The starting design is a 63-residue minibinder that lays two helices against a bacterial ECF-type sigma factor of RNA polymerase. All structures and outcomes here are computed predictions, untested by experiment.

Target sequence: MNKQRQTYLLFRIRMYKDQDAFAQLHKAYYDRVFRFILLKTPTRQDAEDIANDTFVRLWRYITTTPVTEFTGLVYKISQRTIAAFYRERGVESVELDENVVQLSLPGASSIEMEVDAGLQKDKLLYLIGKLKDEYKDALFMRYVEQMSVAEIAEALDKRAGGVRVLLHRAKKALHNIIEENETVGKTIKEFDK

Starting design: MKSKEEKIKKFGLDIFFKLAPKILKKLPKKGLISSDIEEEEKIFVKLYSIYEKFMDFFFEENQ

Modelled complex:
């Protein structure tokens, strides 16, 4: 969905509470948001519940508030919804590394028939999962979700300069983890271009 | 912490969203079909492009 189309849908929602316009945004973003939430939650059922609640909260926000970086807003609200999920249960945050490892871990049965490009992406996600949360989120948003610095700044509630520094540090941390794996290191150099 | 530029962009966008309906209502006097949202979108996008150029110029002049 291009920026102009997205802005028109936001206009319809803001001014007319156009539910069909919101349904189009929901269709465009649901799978991306669900994938992000799934990396941070213990079960698929929990991820579905959090994704649904995220879009309920998104509707309430965009009907009352102007939005300049919509993709960033979507991920900001999803993170707040994840935090609320853990707060309501009274549980410390589930180790997100385990969820990412489960999703990205090459199971012999799950990846033995995949093409090389798909396998390299799964290995990259696994190594990203070993990073501290702030680095992990920044790299996921930048390289998996292909978000701009401005969108990431909105998502993380930071200035653009702060995001550039965070991404630089996150890339260095990832490089240090992967330097013992020539196949993954080759893939990372190709992504940096 | 949000920048002053981001706050101004949000304020300007909200003003644009509130003014756009007045301009869209001035489209051809007779036979405006409410089901013709695709035509509304085309004109909205042209208005939005003008708004974006104005905002870009505004921030360039105020650096």
């Amino acid at each position: 969905m291009n920026k102009q189309r997205q802005t028109y849908l936001l206009f319809r929602i803001r001014m007319y509470k156009d539910q069909d316009a919101f349904a189009q945004l929901h269709k465009a973003y649901y799978d991306r948001v669900f994938r992000f939430i799934l990396l941070k939650t213990p079960t698929r059922q929990d991820a579905e519940d959090i994704a649904n609640d995220t879009f309920v909260r998104l509707w309430r926000y965009i009907t009352t508030t102007p939005v300049t970086e919509f993709t960033g807003l979507v991920y900001k609200i999803s993170q707040r919804t994840i935090a609320a999920f853990y707060r309501e249960r009274g549980v410390e945050s589930v180790e997100l590394d385990e969820n990412v490892v489960q999703l990205s871990l090459p199971g012999a049965s799950s990846i033995e028939m995949e093409v090389d490009a798909g396998l390299q992406k799964d290995k990259l996600l696994y190594l990203i999962g070993k990073l501290k949360d702030e680095y992990k989120d920044a790299l996921f948003m930048r390289y998996v979700e292909q978000m701009s610095v401005a969108e990431i700044a909105e998502a993380l509630d930071k200035r653009a300069g702060g995001v550039r520094v965070l991404l630089h540090r996150a890339k260095k941390a990832l490089h240090n983890i992967i330097e013992e794996n020539e196949t993954v290191g080759k893939t990372i150099k190709e992504f940096d271009k | 912490m949000k920048s002053k530029e981001e706050k101004i962009k949000k304020f300007g966008l909200d003003i644009f969203f509130k003014l756009a309906p007045k301009i869209l209502k001035k489209l051809p006097k007779k036979g405006l079909i409410s089901s013709d949202i695709e035509e509304e979108e085309k004109i909205f996008v042209k208005l939005y492009s003008i708004y974006e150029k104005f905002m870009d110029f505004f921030f360039e002049e105020n650096q």

The binder's first helix brings F17, A20, P21 and L24 against the target's F11, while its D14 forms a salt bridge with target R14. The second helix brings F44, V45 and Y48 alongside target Q4, T7, Y8 and F11, and its E40 and E41 pair with target R12 and R5. This design is the initial parent sequence, against which variants are compared.

The first variant, E41F, replaces a glutamate that packs against target R5 and Y8 and forms a salt bridge with R5. Scoring it suggests far poorer binding, and no reliable pose emerges. A phenyl ring can stack on arginine or tyrosine but cannot balance a positive charge, so the lost ion pair is a likely cause.

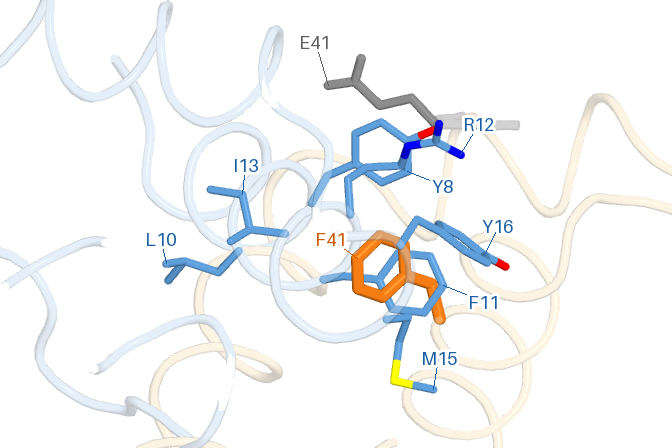
E41F on the parent's pose, near target Y8, F11 and R12, with the old side chain gray, the new one orange and target residues blue. These views use one predicted model apiece and draw its polar contacts as dashes; the discussion ignores those that don't recur across predictions.

K2Q/F17W alters a binder lysine paired with target E154 and D157, and a phenylalanine that touches target T7, L10, F11, R14 and M15. Predicted binding deteriorates sharply, leaving the binder's placement uncertain. The larger indole may crowd a closely surrounded site, though the loss of the lysine's charge could also contribute.

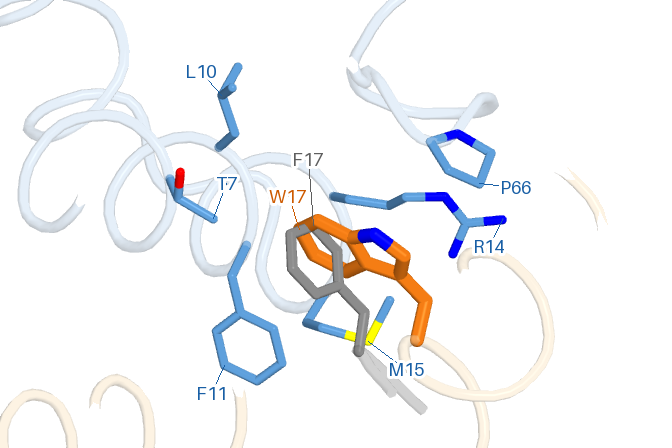
F17W among target T7, L10, F11, R14 and M15.

M1L/F17L changes the same phenylalanine, along with a terminal methionine that only grazes target R159. If both are introduced, the predicted verdict is severe impairment. Binder L1 remains marginal, and L17 retains only F11 of the former partners at that position. Nearby, binder L13 gains target P66, and target M15 trades binder K18 for P21. Leucine probably lacks the ring's reach, although neither mutation is tested alone.

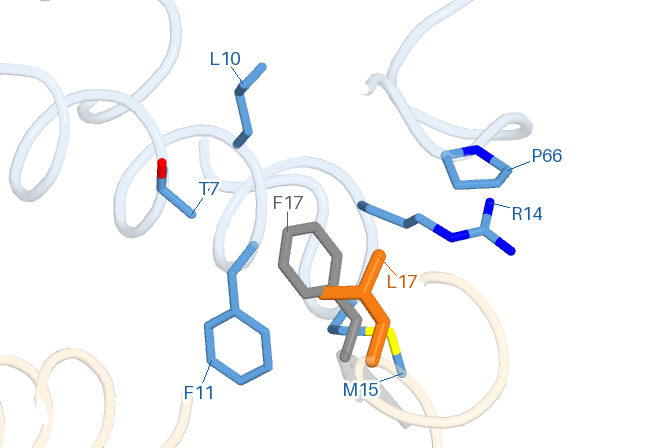
F17L with target T7, L10, F11, R14 and M15.

K18Y removes a binder lysine that rests on target M15, close to the like charge of target R14. As far as predicted binding goes, it is detrimental. The tyrosine makes no lasting contact, and binder F17 loses M15 too, while binder K10 picks up target P66. The packing of lysine's flexible carbon chain seems to be worth more than relief from the repulsion.

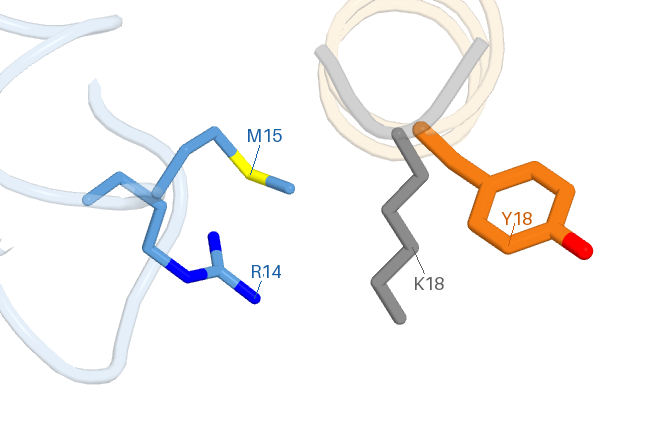
K18Y beside target R14 and M15.

L24Y/E41V replaces the binder leucine on target F11 and the glutamate paired with target R5. With both present, the binder's hold is expected to loosen greatly, and its position cannot be assigned with confidence. Valine cannot form the salt bridge, which may suffice to explain the result and leaves the tyrosine's effect unknown.

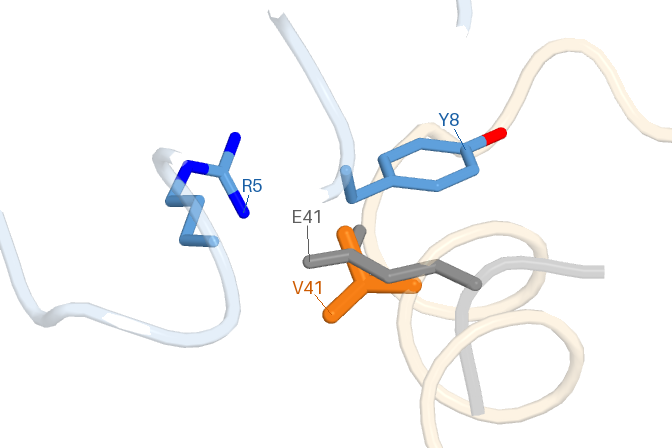
E41V next to target R5 and Y8.

K10E/I37L changes a binder lysine lying against target T68 and an isoleucine that brushes target Y8 and R12. Scoring the pair suggests better binding, and it becomes the parent sequence. Binder L37 is as peripheral as its predecessor, and E10 gives up the T68 contact and sits near the like charge of target E154. Binder K2 is no longer close to target K76, which may ease one repulsion, but the contacts do not really explain the gain. Leucine's greater preference for helices might help.

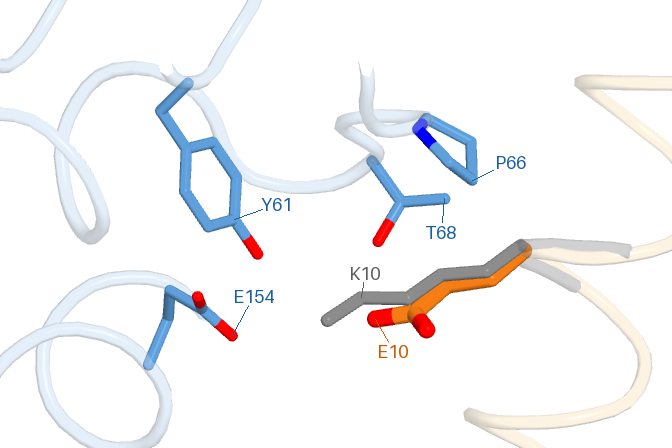
K10E with target Y61, P66, T68 and E154.

E41M/F44Y alters the binder glutamate at target R5 and a phenylalanine nestled against target T7, Y8 and F11. Modelled binding deteriorates greatly, with no dependable arrangement of the chains. Methionine keeps the length but not the charge, and tyrosine may push a hydroxyl into a largely nonpolar contact. Either could be responsible.

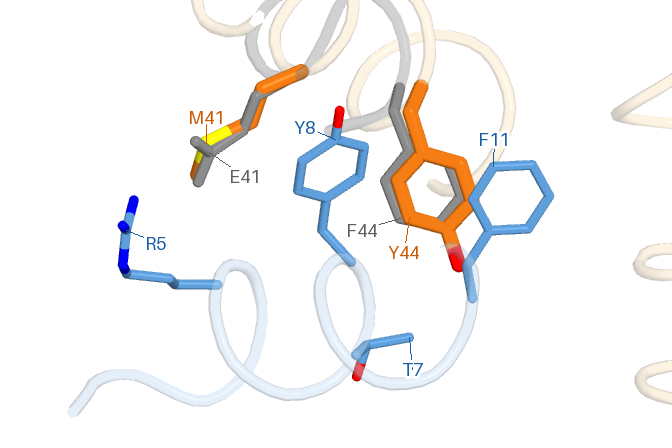
F44Y and E41M with target R5, T7, Y8 and F11.

K18Q/F44R replaces the binder lysine on target M15 and that same phenylalanine. If these mutations are made, the prediction is major impairment, and the pose is unresolved. Arginine would bring a positive charge to an aromatic patch flanked by the target's own arginines, a plausible mismatch, although the glutamine may share the blame.

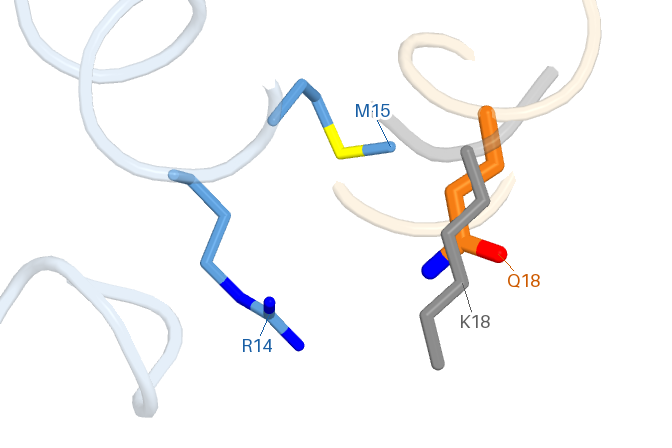
K18Q, laid onto the parent's pose, with target R14 and M15.

A20W/E41F changes a small binder residue touching target F11, together with the partner of target R5. For predicted binding, the combination is highly detrimental and yields no trustworthy complex. Tryptophan may be too large for the space, but E41F has already caused a comparable loss alone, so little can be learned about position 20.

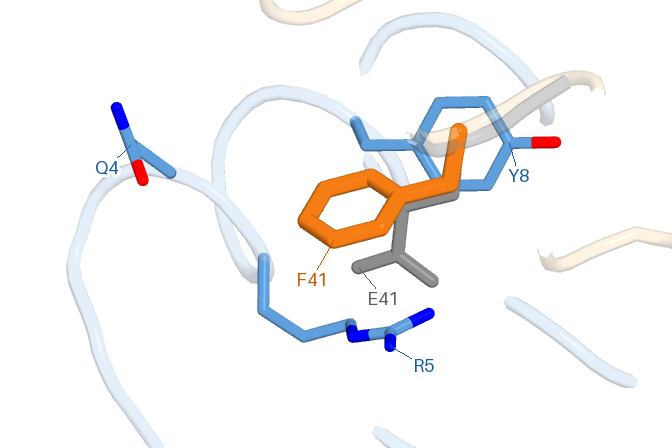
E41F near target Q4, R5 and Y8.

S49D mutates a binder serine that has no persistent contact with the target. With it present, the predicted grip stays about the same, and the parent sequence is retained. The aspartate also finds no partner, presumably because this position lies outside the interface.

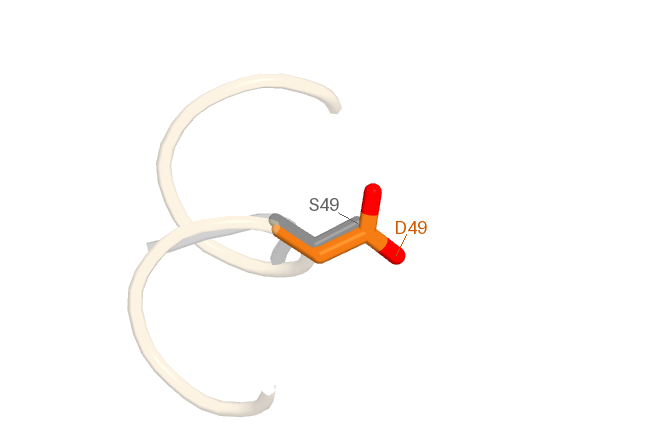
S49D, with no target residue close enough to be drawn.

E41P again replaces the binder glutamate that meets target R5 and Y8. Scoring suggests much poorer binding, without a convincing pose. Proline may distort the second helix, but it also shares with phenylalanine, valine and methionine an inability to pair with arginine, the simplest explanation for the whole series.

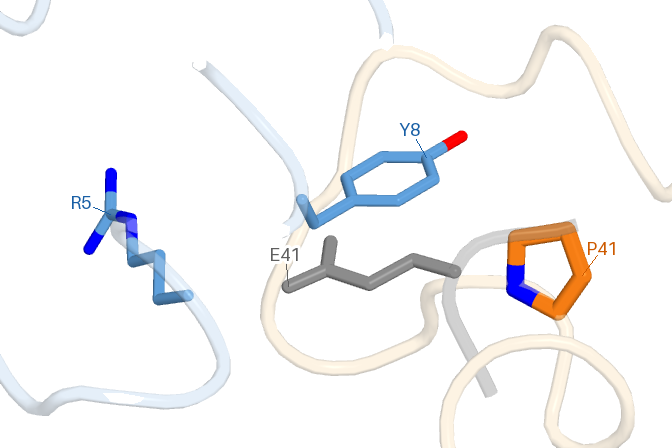
E41P beside target R5 and Y8.

E10N/L37I removes the binder's acid near target E154 and restores the isoleucine at the fringe of target Y8 and R12. Computed binding deteriorates. Binder N10 forms a hydrogen bond with target T68, and I37 remains barely in contact, so the interface offers no evident reason. Both new residues favor helices less than those they replace, which could outweigh an added hydrogen bond.

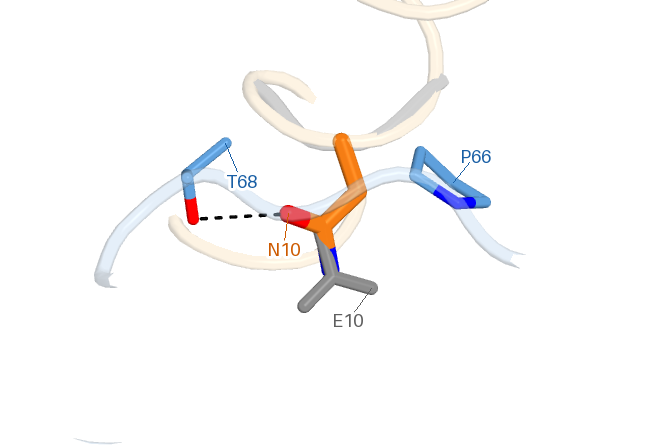
E10N with target P66 and T68.

E10I/F44M changes the same binder acid and the ring set against target T7, Y8 and F11. If both are introduced, the expected result is severe impairment, and the docking becomes uncertain. Methionine is hydrophobic but has no flat face to offer the target's aromatic rings. That may matter, though the isoleucine's share cannot be separated.

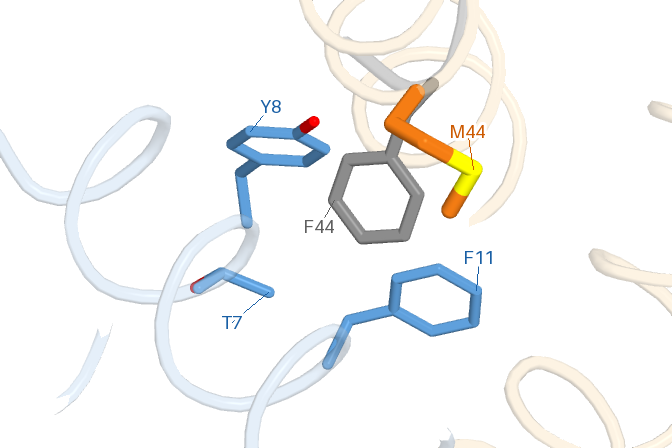
E10I's companion mutation, F44M, with target T7, Y8 and F11.

L37A/F44L shortens the binder leucine that skims target Y8 and R12 and again replaces the neighboring turn's partner of target Y8 and F11, the ring at position 44. In terms of predicted binding, this is strongly detrimental, and no firm placement is found. Together with the tyrosine, arginine and methionine variants, it hints that phenylalanine's particular shape matters here, although each carries a second mutation.

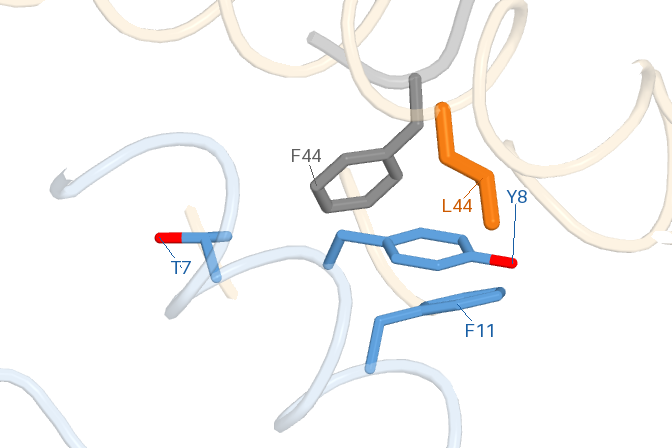
F44L with target T7, Y8 and F11.

P21A replaces a proline in the binder's first helix that, in the parent sequence, packs against target F11 and M15. With alanine present, the hold is predicted to tighten, and this variant becomes the parent sequence. The same contacts persist, so the benefit probably comes from the backbone: alanine supplies the amide hydrogen that proline lacks, allowing a more regular helix while remaining small and nonpolar.

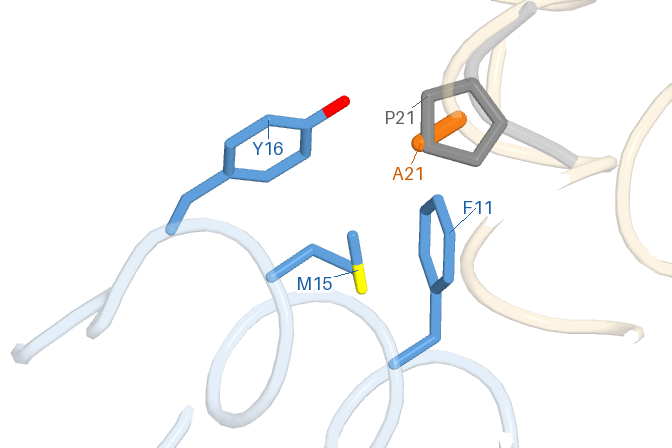
P21A with target F11, M15 and Y16.

V45I/S49D enlarges the binder valine that touches target Q4 and changes the serine that has no steady partner. Scoring suggests essentially unchanged binding, so neither mutation is carried forward. Binder I45 still packs against Q4 and D49 stays clear of the target. The extra carbon apparently finds nothing more to engage.

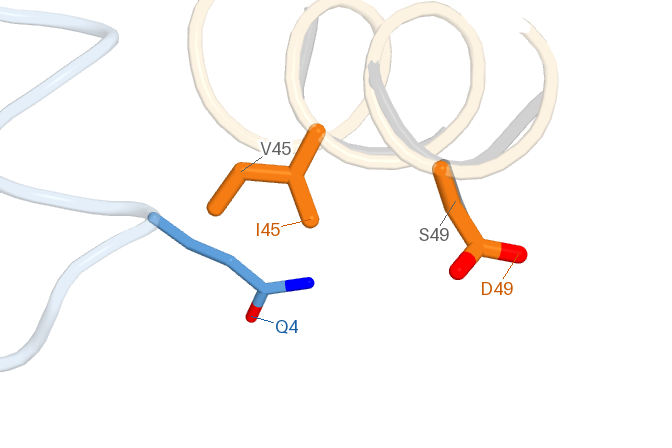
V45I and S49D, with target Q4.

The best design overall carries K10E/P21A/I37L and is predicted to bind far better than the starting design, with a confidently modelled interface.

Final design: MKSKEEKIKEFGLDIFFKLAAKILKKLPKKGLISSDLEEEEKIFVKLYSIYEKFMDFFFEENQ

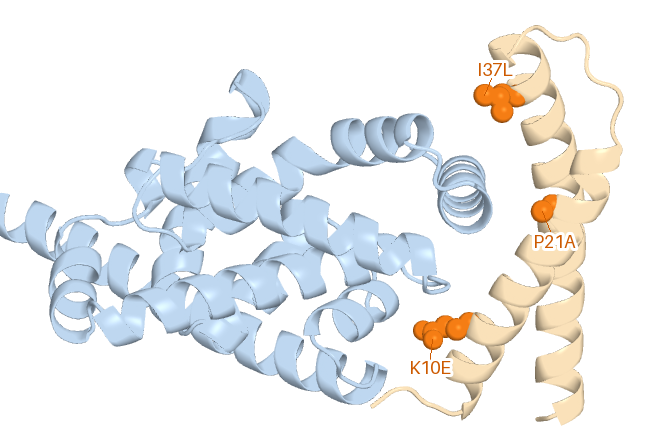
The final complex, with the target pale blue, the binder pale orange and the side chains that differ from the start as orange spheres.

The predictions favor a binder that surrounds the target's F11 with nonpolar side chains and meets the nearby arginines with acids. Phenylalanines at binder positions 17 and 44 appear to form the core, supported by small residues at 20 and 21, leucine at 24 and tyrosine at 48. Around them, binder E41 pairs with target R5, E40 with R12 and Y8, and D14 with R14. Of these acids only E41 is probed, and every replacement is unfavorable. Lysine is preferred to tyrosine at binder position 18, against target M15.

Binder position 45 accepts valine or isoleucine, and position 49 serine or aspartate. E10 and L37 are favored as a pair, for reasons that remain unclear. The changes to avoid, on these predictions, are removing the charge at 41, exchanging either core phenylalanine (on evidence from double mutants only), and keeping proline at 21 where alanine can make the same contacts.